The target was a DUF835 domain-containing protein from Flavobacterium: MNLFEECIEVLGESARVLDKTETDIVFKKFENSVPITWYGRIDWENLNDFEEIQNSKEILNHIRAEDKCLVLWNDMSLPVIETTVASFLENIDDVLEVSFDTWLVVNSKNVIIEFFHDRLIKLVKTNYGLLG

The starting binder was this nanobody: QVQLVESGGGLVQPGGSLRLSCAASGFTISTYLMGWYRQAPGKQRELVARFASGVFSDYADSVKGRFTISGDNAKNTVYLQMNSLKPEDTAVYYCNAILRVGGIRGGSYYYWGQGTQVTVSS

In silico complex, binder last:
């Protein structure tokens, strides 16, 4: 069982695996909502406002535990999944082990969060474009 | 035409060292995300290390502190210095280059080398 399958098993019924069409739409909107570097990360130097997060639970200062969120992995073979912020945080190590870069998108709050493999967490509130 | 040619694999005892090389042609390594992947028999291919020239390097947890990725722009070559090798490091190692033209998934092109075998025998 690979790391993605282990992650889905841990999340259980809280996770919905998006199909290819849904995944492609989510990534397209994500890529249009923030500047992307040539090396495939959010280009934080070209954003005026963003916040560095020291502890993953601090994201709850910006989003609610019951909010729906989309988990995007930087691995083109993987689908997007939908879960709750609570379930993501409870299982964050399993989610983050799947890929070196992971993004959390919370459409209800217009928040995008980037998790680097080296545990650096950055958060931006978008005004435009990301799935409404 | 983009080509990646790996070399430097071989048989080594546990605790030993090897340096893998990835000679690139058809592009400049400073403008691509360069990486090393490995695939052991019966396992999925996994990312070992990534290198964006002048920006960052990062590593899988299983190799952090033991492996170092680096680049030589003058030789257009990426290296993987592998120290303190363990039997679990036994795999075919592949060099990879990624060109991103318009985003993360749309307009991304992946290029692979042929692979080089690393065997750490106890």
């Amino acid at each position: 069982m690979n790391l993605f399958e282990e992650c889905i098993e841990v999340l259980g019924e809280s996770a919905r695996v998006l199909d290819k069409t849904e995944t492609d739409i989510v990534f397209k909107k994500f890529e249009n909502s923030v500047p992307i570097t040539w090396y495939g990360r959010i280009d934080w130097e070209n954003l005026n406002d963003f916040e560095e997060i020291q502890n993953s639970k601090e994201i709850l200062n910006h989003i609610r535990a019951e909010d729906k969120c989309l988990v995007l992995w930087n691995d083109m073979s993987l689908p997007v999944i939908e879960t709750t912020v609570a379930s993501f945080l409870e299982n964050i190590d399993d989610v983050l082990e799947v890929s070196f870069d992971t993004w959390l998108v919370v459409n209800s709050k217009n928040v995008i969060i980037e998790f680097f493999h080296d545990r650096l967490i950055k958060l931006v509130k978008t005004n435009y474009g990301l799935l409404g | 035409q983009v080509q990646l040619v790996e070399s430097g694999g071989g048989l080594v005892q546990p605790g030993g060292s090897l340096r893998l090389s990835c000679a690139a042609s058809g592009f400049t390594i400073s403008t691509y995300l360069m990486g090393w992947y490995r695939q052991a028999p019966g396992k999925q291919r996994e990312l070992v290390a990534r290198f964006a020239s002048g920006v960052f390097s990062d590593y899988a947890d299983s190799v952090k502190g033991r492996f170092t990725i680096s680049g030589d722009n003058a030789k257009n070559t990426v290296y993987l210095q592998m120290n303190s090798l363990k039997p679990e490091d036994t795999a075919v190692y592949y060099c990879n280059a990624i060109l991103r033209v318009g985003g993360i998934r749309g307009g991304s092109y992946y290029y692979w080398g042929q692979g080089t075998q690393v065997t750490v025998s106890s």

Residues are numbered sequentially along each chain, not by an antibody scheme. All structures and binding effects were computed, and none was tested in the laboratory.

Let us begin with the site. The nanobody's CDR2 lay against target loops, with F56 on the target's Y39 and R41. Binder D58 formed a salt bridge with target R41, and binder R50 with target D101. In CDR3, R100 rested on the target's W38 and G40, I104 sat among its F27, E31, I36, G40 and W103, and R105 hydrogen-bonded to its backbone at W73, D75 and L78.

Each step changed the best design so far, which we will call the template, and was compared with it.

## Step 1: F56P, I104F, R105F

The binder took F56P in CDR2, with I104F and R105F in CDR3, and ranked far worse. It could not be placed reliably on the target, so the new contacts were unknown. Proline removed an aromatic ring, and phenylalanine lacked arginine's hydrogen-bonding side chain, but no single change could be blamed.

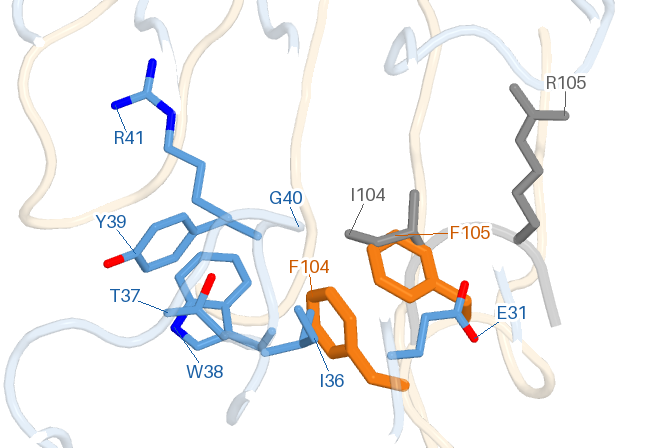
I104F and R105F, laid onto the earlier pose near target E31 and I36 to R41, with old side chains gray, new ones orange and target residues blue. In every panel, a dashed line is a polar contact in that particular model; the text follows the consensus of the predictions, so the two can differ.

## Step 2: F56P, I104F

F56P and I104F, with R105 retained, were predicted to weaken binding. Proline gave up the target's Y39 and R41. F104 kept isoleucine's contacts and added target F30, but neighboring R105 lost its bonds to target E31, W73 and D75 while bonding to M76. Still, the penalty was smaller than in step 1, suggesting that the arginine mattered.

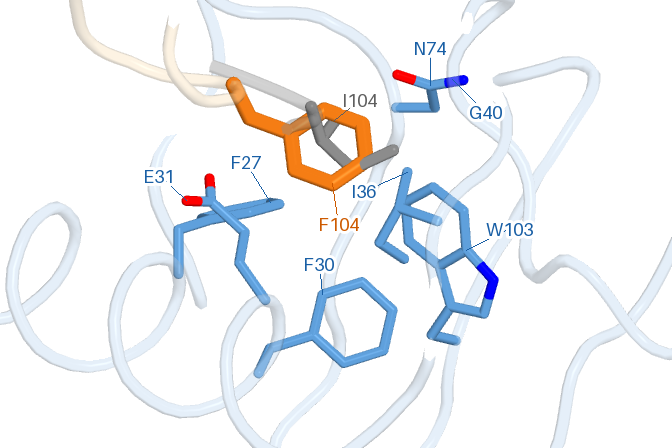
I104F among target F27, F30, E31, I36 and W103.

## Step 3: S53Y, R105Y

Tyrosines in CDR2 and CDR3, S53Y and R105Y, had a negative predicted effect. Binder position 53 only grazed target W38 either way. Y105 stayed against target F27 and M76 and bonded to the backbone of D75 and M76, but no longer to W73 or L78. A hydroxyl probably could not replace arginine's spread of hydrogen-bond donors.

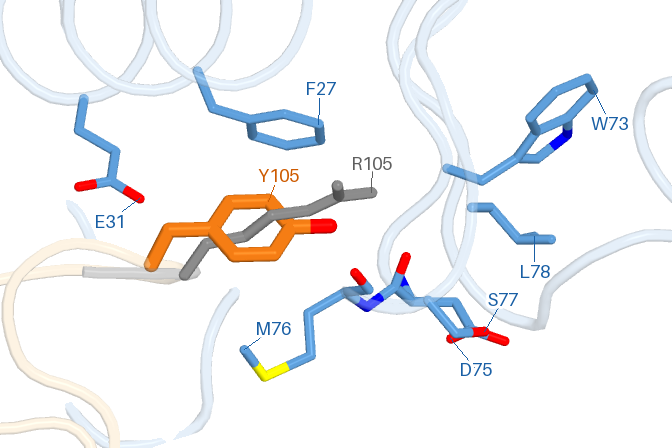
R105Y beside target F27, W73, D75, M76 and L78.

## Step 4: S30R, S53R, D58I

With S30R in CDR1 and S53R and D58I in CDR2, the design was expected to be a much weaker binder. No dependable pose emerged. The serines had been peripheral, whereas D58 had paired with target R41. Removing that acid while adding positive charges may have made the approach to R41 unfavorable.

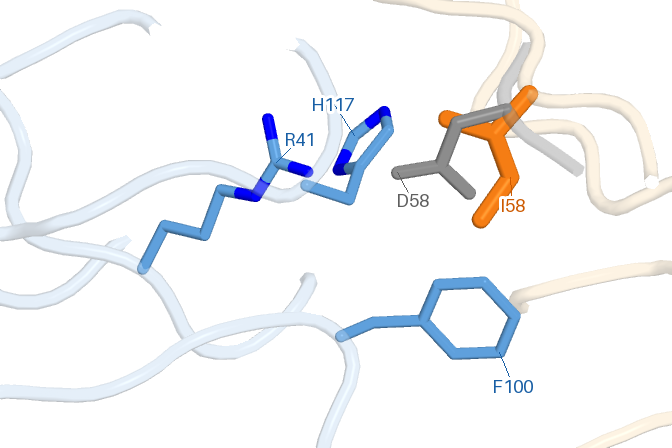
D58I near target R41, F100 and H117.

## Step 5: Y32W, I104N

Y32W in CDR1 and I104N in CDR3 together ranked worse. Binder position 32 remained at the fringe of target W38. N104 merely brushed target E31, abandoning F27, I36, G40 and W103, which suggested that a polar amide suited this greasy pocket poorly. A new salt bridge from binder R100 to target E31 did not compensate.

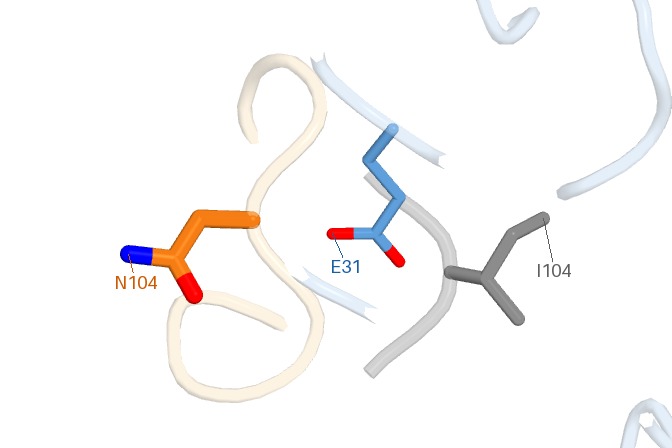
I104N beside target E31, with the old binder laid onto the new pose.

## Step 6: Y59L, I104L

Y59L in CDR2 and I104L in CDR3 left predicted binding essentially unchanged, and were not adopted. L104 preserved the pocket contacts and reached target F30, so another aliphatic side chain seemed acceptable. Binder position 59 still bonded to target H117 through its backbone, which likely explained why the ring was dispensable here.

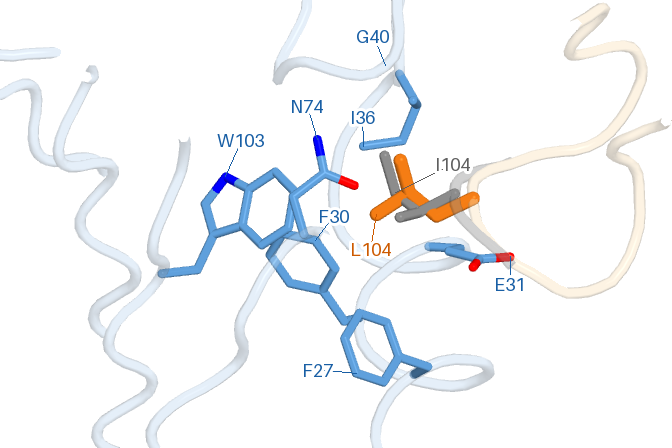
I104L among target F27, F30, I36 and W103.

## Step 7: Y32S, F56S

The variant carrying Y32S and F56S was predicted to bind more weakly. Little changed at binder position 32, but S56 lost the target's Y39 and R41, and the bond from binder Y59 to target H117 disappeared. Like proline, serine apparently could not supply the broad surface of the phenyl ring.

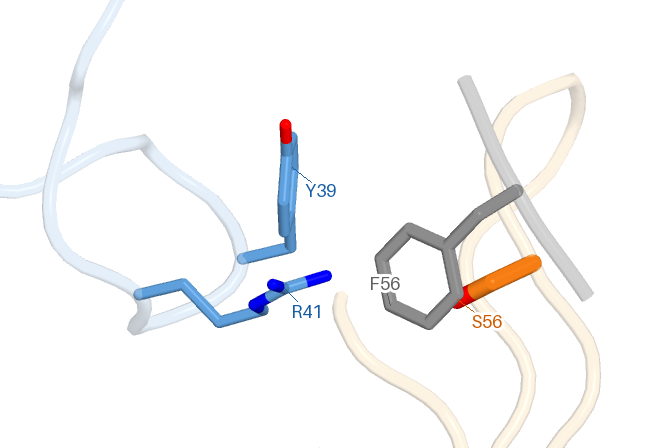
F56S opposite target Y39 and R41.

## Step 8: V101L, G103A

V101L and G103A, both in CDR3, were predicted to strengthen binding, and entered the template. Binder L101 made no lasting target contact, while A103 settled against target E31, which glycine had only skimmed. Nearby, binder L99 met target W38, and binder R100 gained a backbone-to-backbone hydrogen bond with it, although framework Q44 lost target N2. Alanine is less flexible than glycine, so the pair may have steadied the loop.

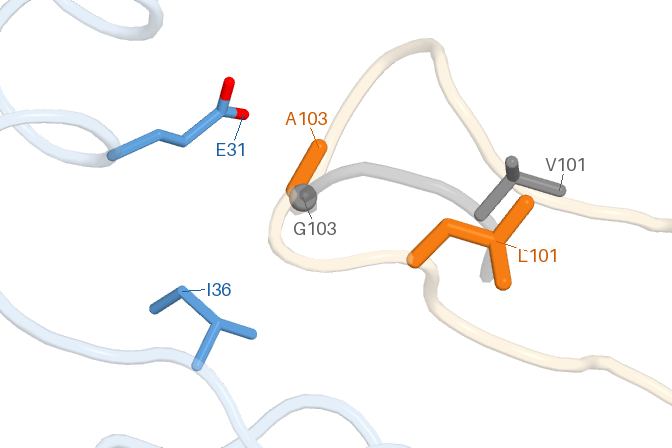
G103A and V101L near target E31 and I36.

## Step 9: F56G, R100V

On the new template, F56G and R100V had a strongly negative predicted effect. The binding geometry was uncertain. Glycine removed the ring that had covered target Y39 and R41, and valine lacked the reach and polarity of R100, which had contacted target W38, G40 and N74. Either loss could have mattered.

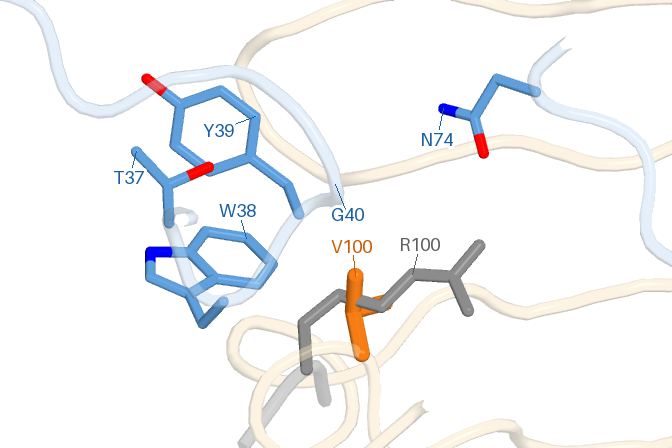
R100V near target W38, G40 and N74.

## Step 10: I98W, R100M

The CDR3 pair I98W and R100M ranked worse. W98 gained contact with target N74 and M76, and M100 lay along target W38, Y39 and G40. However, the hydrogen bonds from position 100 to W38 and N74 vanished, as did the contacts of binder L99 with W38 and binder A103 with target E31. Added hydrophobic contact seemingly could not offset a less well seated loop.

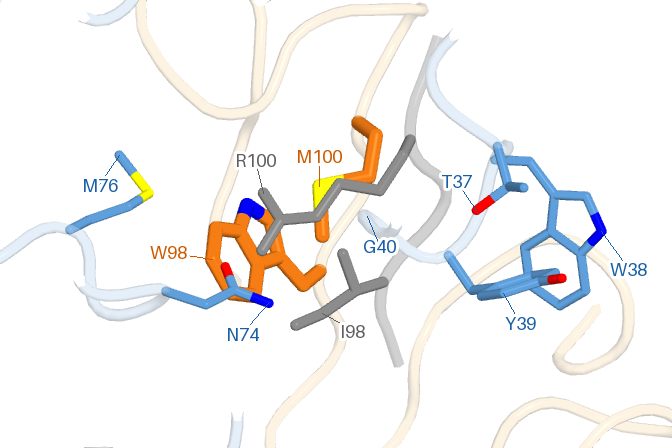
R100M and I98W with target W38, Y39, G40, N74 and M76.

## Step 11: L99K, G107D

With L99K and G107D in CDR3, the design was predicted to bind more tightly, and became the template. The contacts did not explain this: K99 touched target W38 less than leucine had, position 107 stayed free of stable contacts, and binder I104 eased away from target E31.

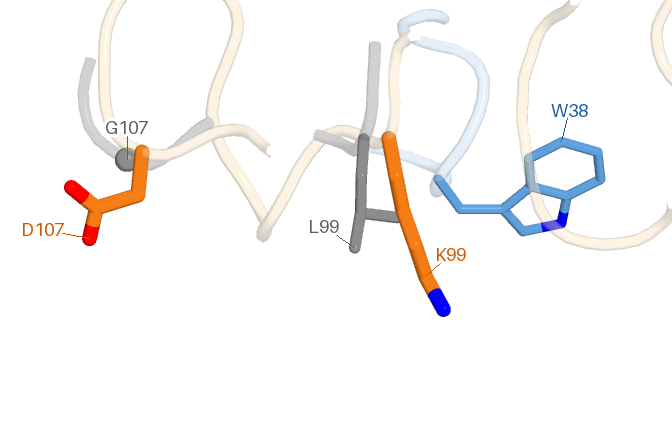
L99K and G107D with target W38.

## Step 12: S30H, Y59H, Y110D

S30H, Y59H and Y110D, a change in each CDR, ranked better and were carried forward. H30 remained marginal to target W38, and H59 kept the backbone bond to target H117. Position 110, initially against target M76, was already disengaged and stayed so. Binder I104 regained its fit against target E31, but the contacts singled out none of the changes as the cause.

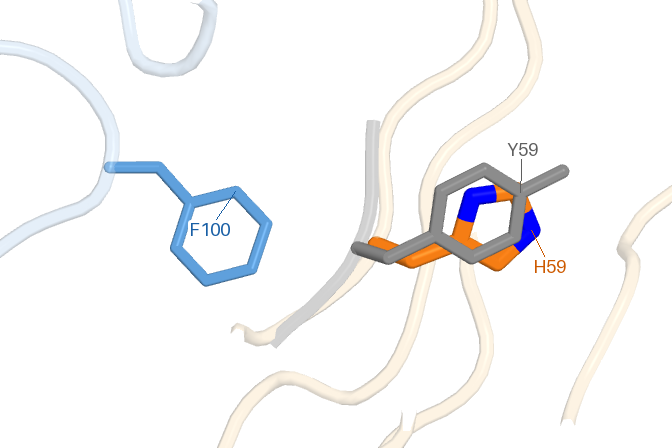
Y59H near target F100.

## Step 13: R100S, G106I

R100S and G106I in CDR3 were predicted to weaken binding greatly. S100 kept the backbone bond to target W38 but lost G40. I106 reached target K28, while binder I104 slipped off the surfaces of target F27 and E31. Either change may have disturbed the loop, and the backbone bond alone was apparently not enough.

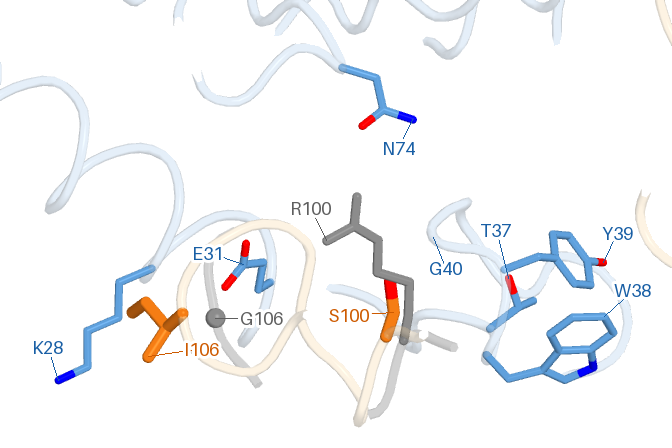
R100S and G106I with target K28, E31, W38 and G40.

## Step 14: Y32F, D58S, G106N

Y32F, D58S and G106N, spread across the CDRs, ranked far worse. Binder positions 32 and 106 had little contact before or after. The clearest loss was at 58, where serine gave up the salt bridge to target R41 and close contact with F100 and H117. As in step 4, this pointed to a need for negative charge there.

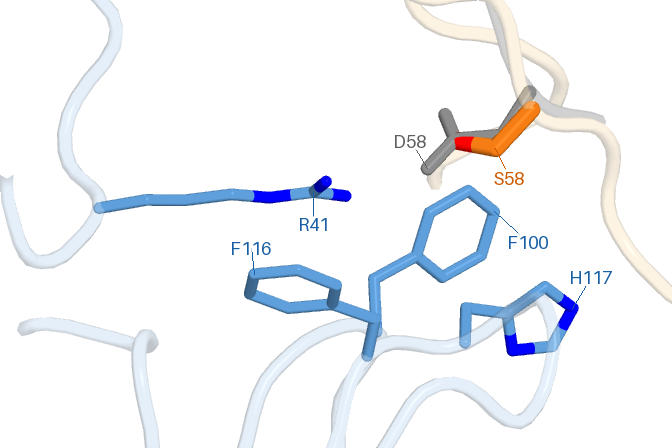
D58S near target R41, F100, F116 and H117.

## Step 15: D58E, R100K

D58E and R100K made no appreciable difference to the ranking, so the template stood. E58 kept the salt bridge to target R41, though it came near the like-charged target D101. K100 reproduced arginine's contacts with target W38 and G40, including the backbone bond. Both positions seemed to tolerate a new shape when the charge was preserved.

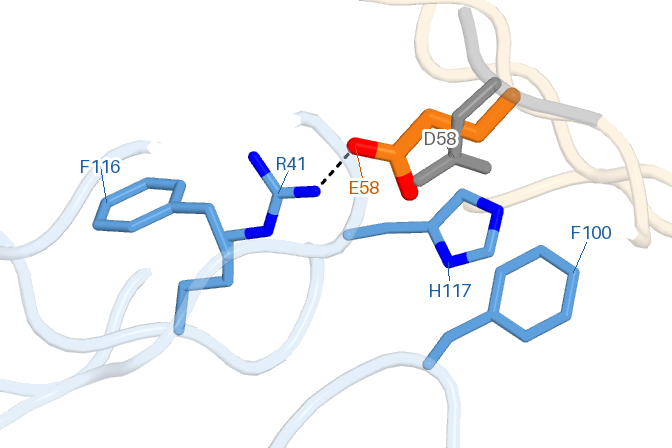
D58E beside target R41, F100, F116 and H117.

## Step 16: L33E, H59F, R100H

L33E in CDR1, together with H59F and R100H, was expected to give a much weaker binder. E33 traded contact with target Y39 for a salt bridge to R41, while binder R50 lost its bridge to target D101. F59 and H100 lost their backbone bonds to target H117 and W38, respectively. The new ion pair apparently could not repay such widespread losses.

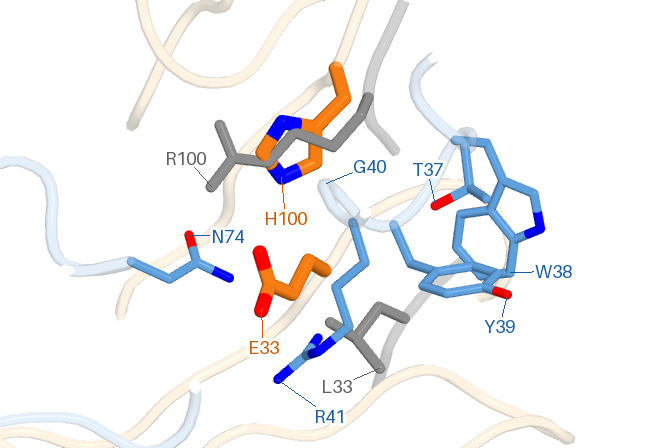
R100H and L33E with target W38, Y39, G40 and R41.

## Step 17: F56V, G102Y

For F56V in CDR2 and G102Y in CDR3, the predicted effect was strongly negative. The complex could not be modeled with confidence. Valine may have been too small to span target Y39, R41 and F116 as F56 had, and tyrosine may have crowded the loop near target E31 and I36.

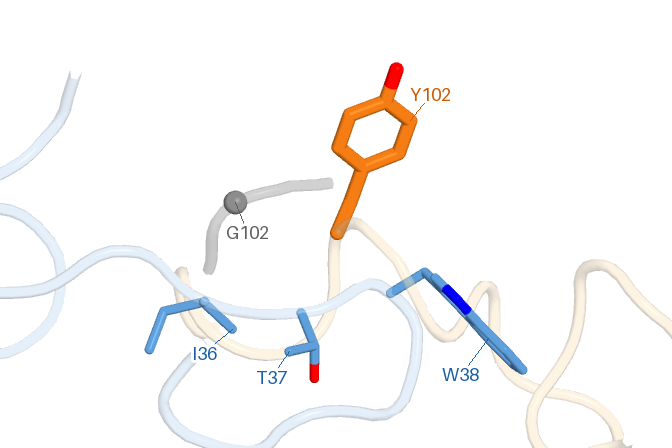
G102Y, laid onto the earlier pose, near target I36, T37 and W38.

## The resulting design

The best design was the template from step 12, carrying S30H, Y59H, L99K, V101L, G103A, G107D and Y110D. It ranked far better than the start, and its interface was modeled with confidence.

Its sequence was: QVQLVESGGGLVQPGGSLRLSCAASGFTIHTYLMGWYRQAPGKQRELVARFASGVFSDHADSVKGRFTISGDNAKNTVYLQMNSLKPEDTAVYYCNAIKRLGAIRGDSYDYWGQGTQVTVSS

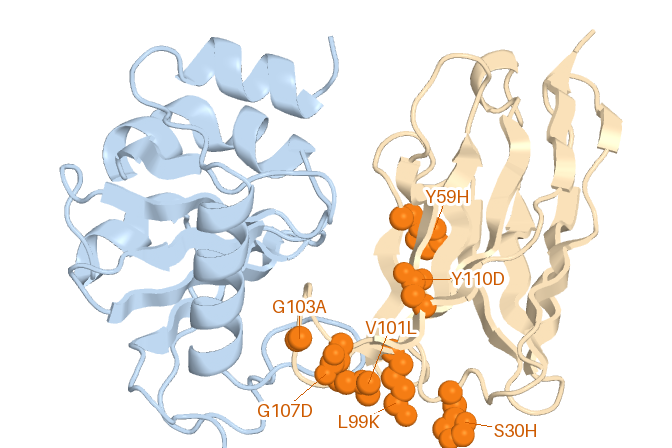
The final complex, with the target pale blue, the binder pale orange and the side chains that differ from the start as orange spheres.

So what did this target want from a binder? In CDR2, the predictions favored an aromatic ring at 56 against target Y39 and R41, and an acid at 58 to pair with R41. Binder R50, never varied, bridged to target D101 and joined framework L47 and A60 around target F100.

In CDR3, they favored a long, positive side chain at 100 along target W38 and G40, isoleucine or leucine at 104 in the pocket of target F27, I36 and W103, and arginine at 105 to bond with the target backbone at W73, D75 and L78. Because changes came in groups, these preferences remained inferences.

The predictions argued against shrinking binder position 56, neutralizing 58 or 100, making 104 polar or putting a ring at 105. They favored keeping those anchors and adjusting the residues around them, as in the design that set a small alanine at binder position 103 against target E31.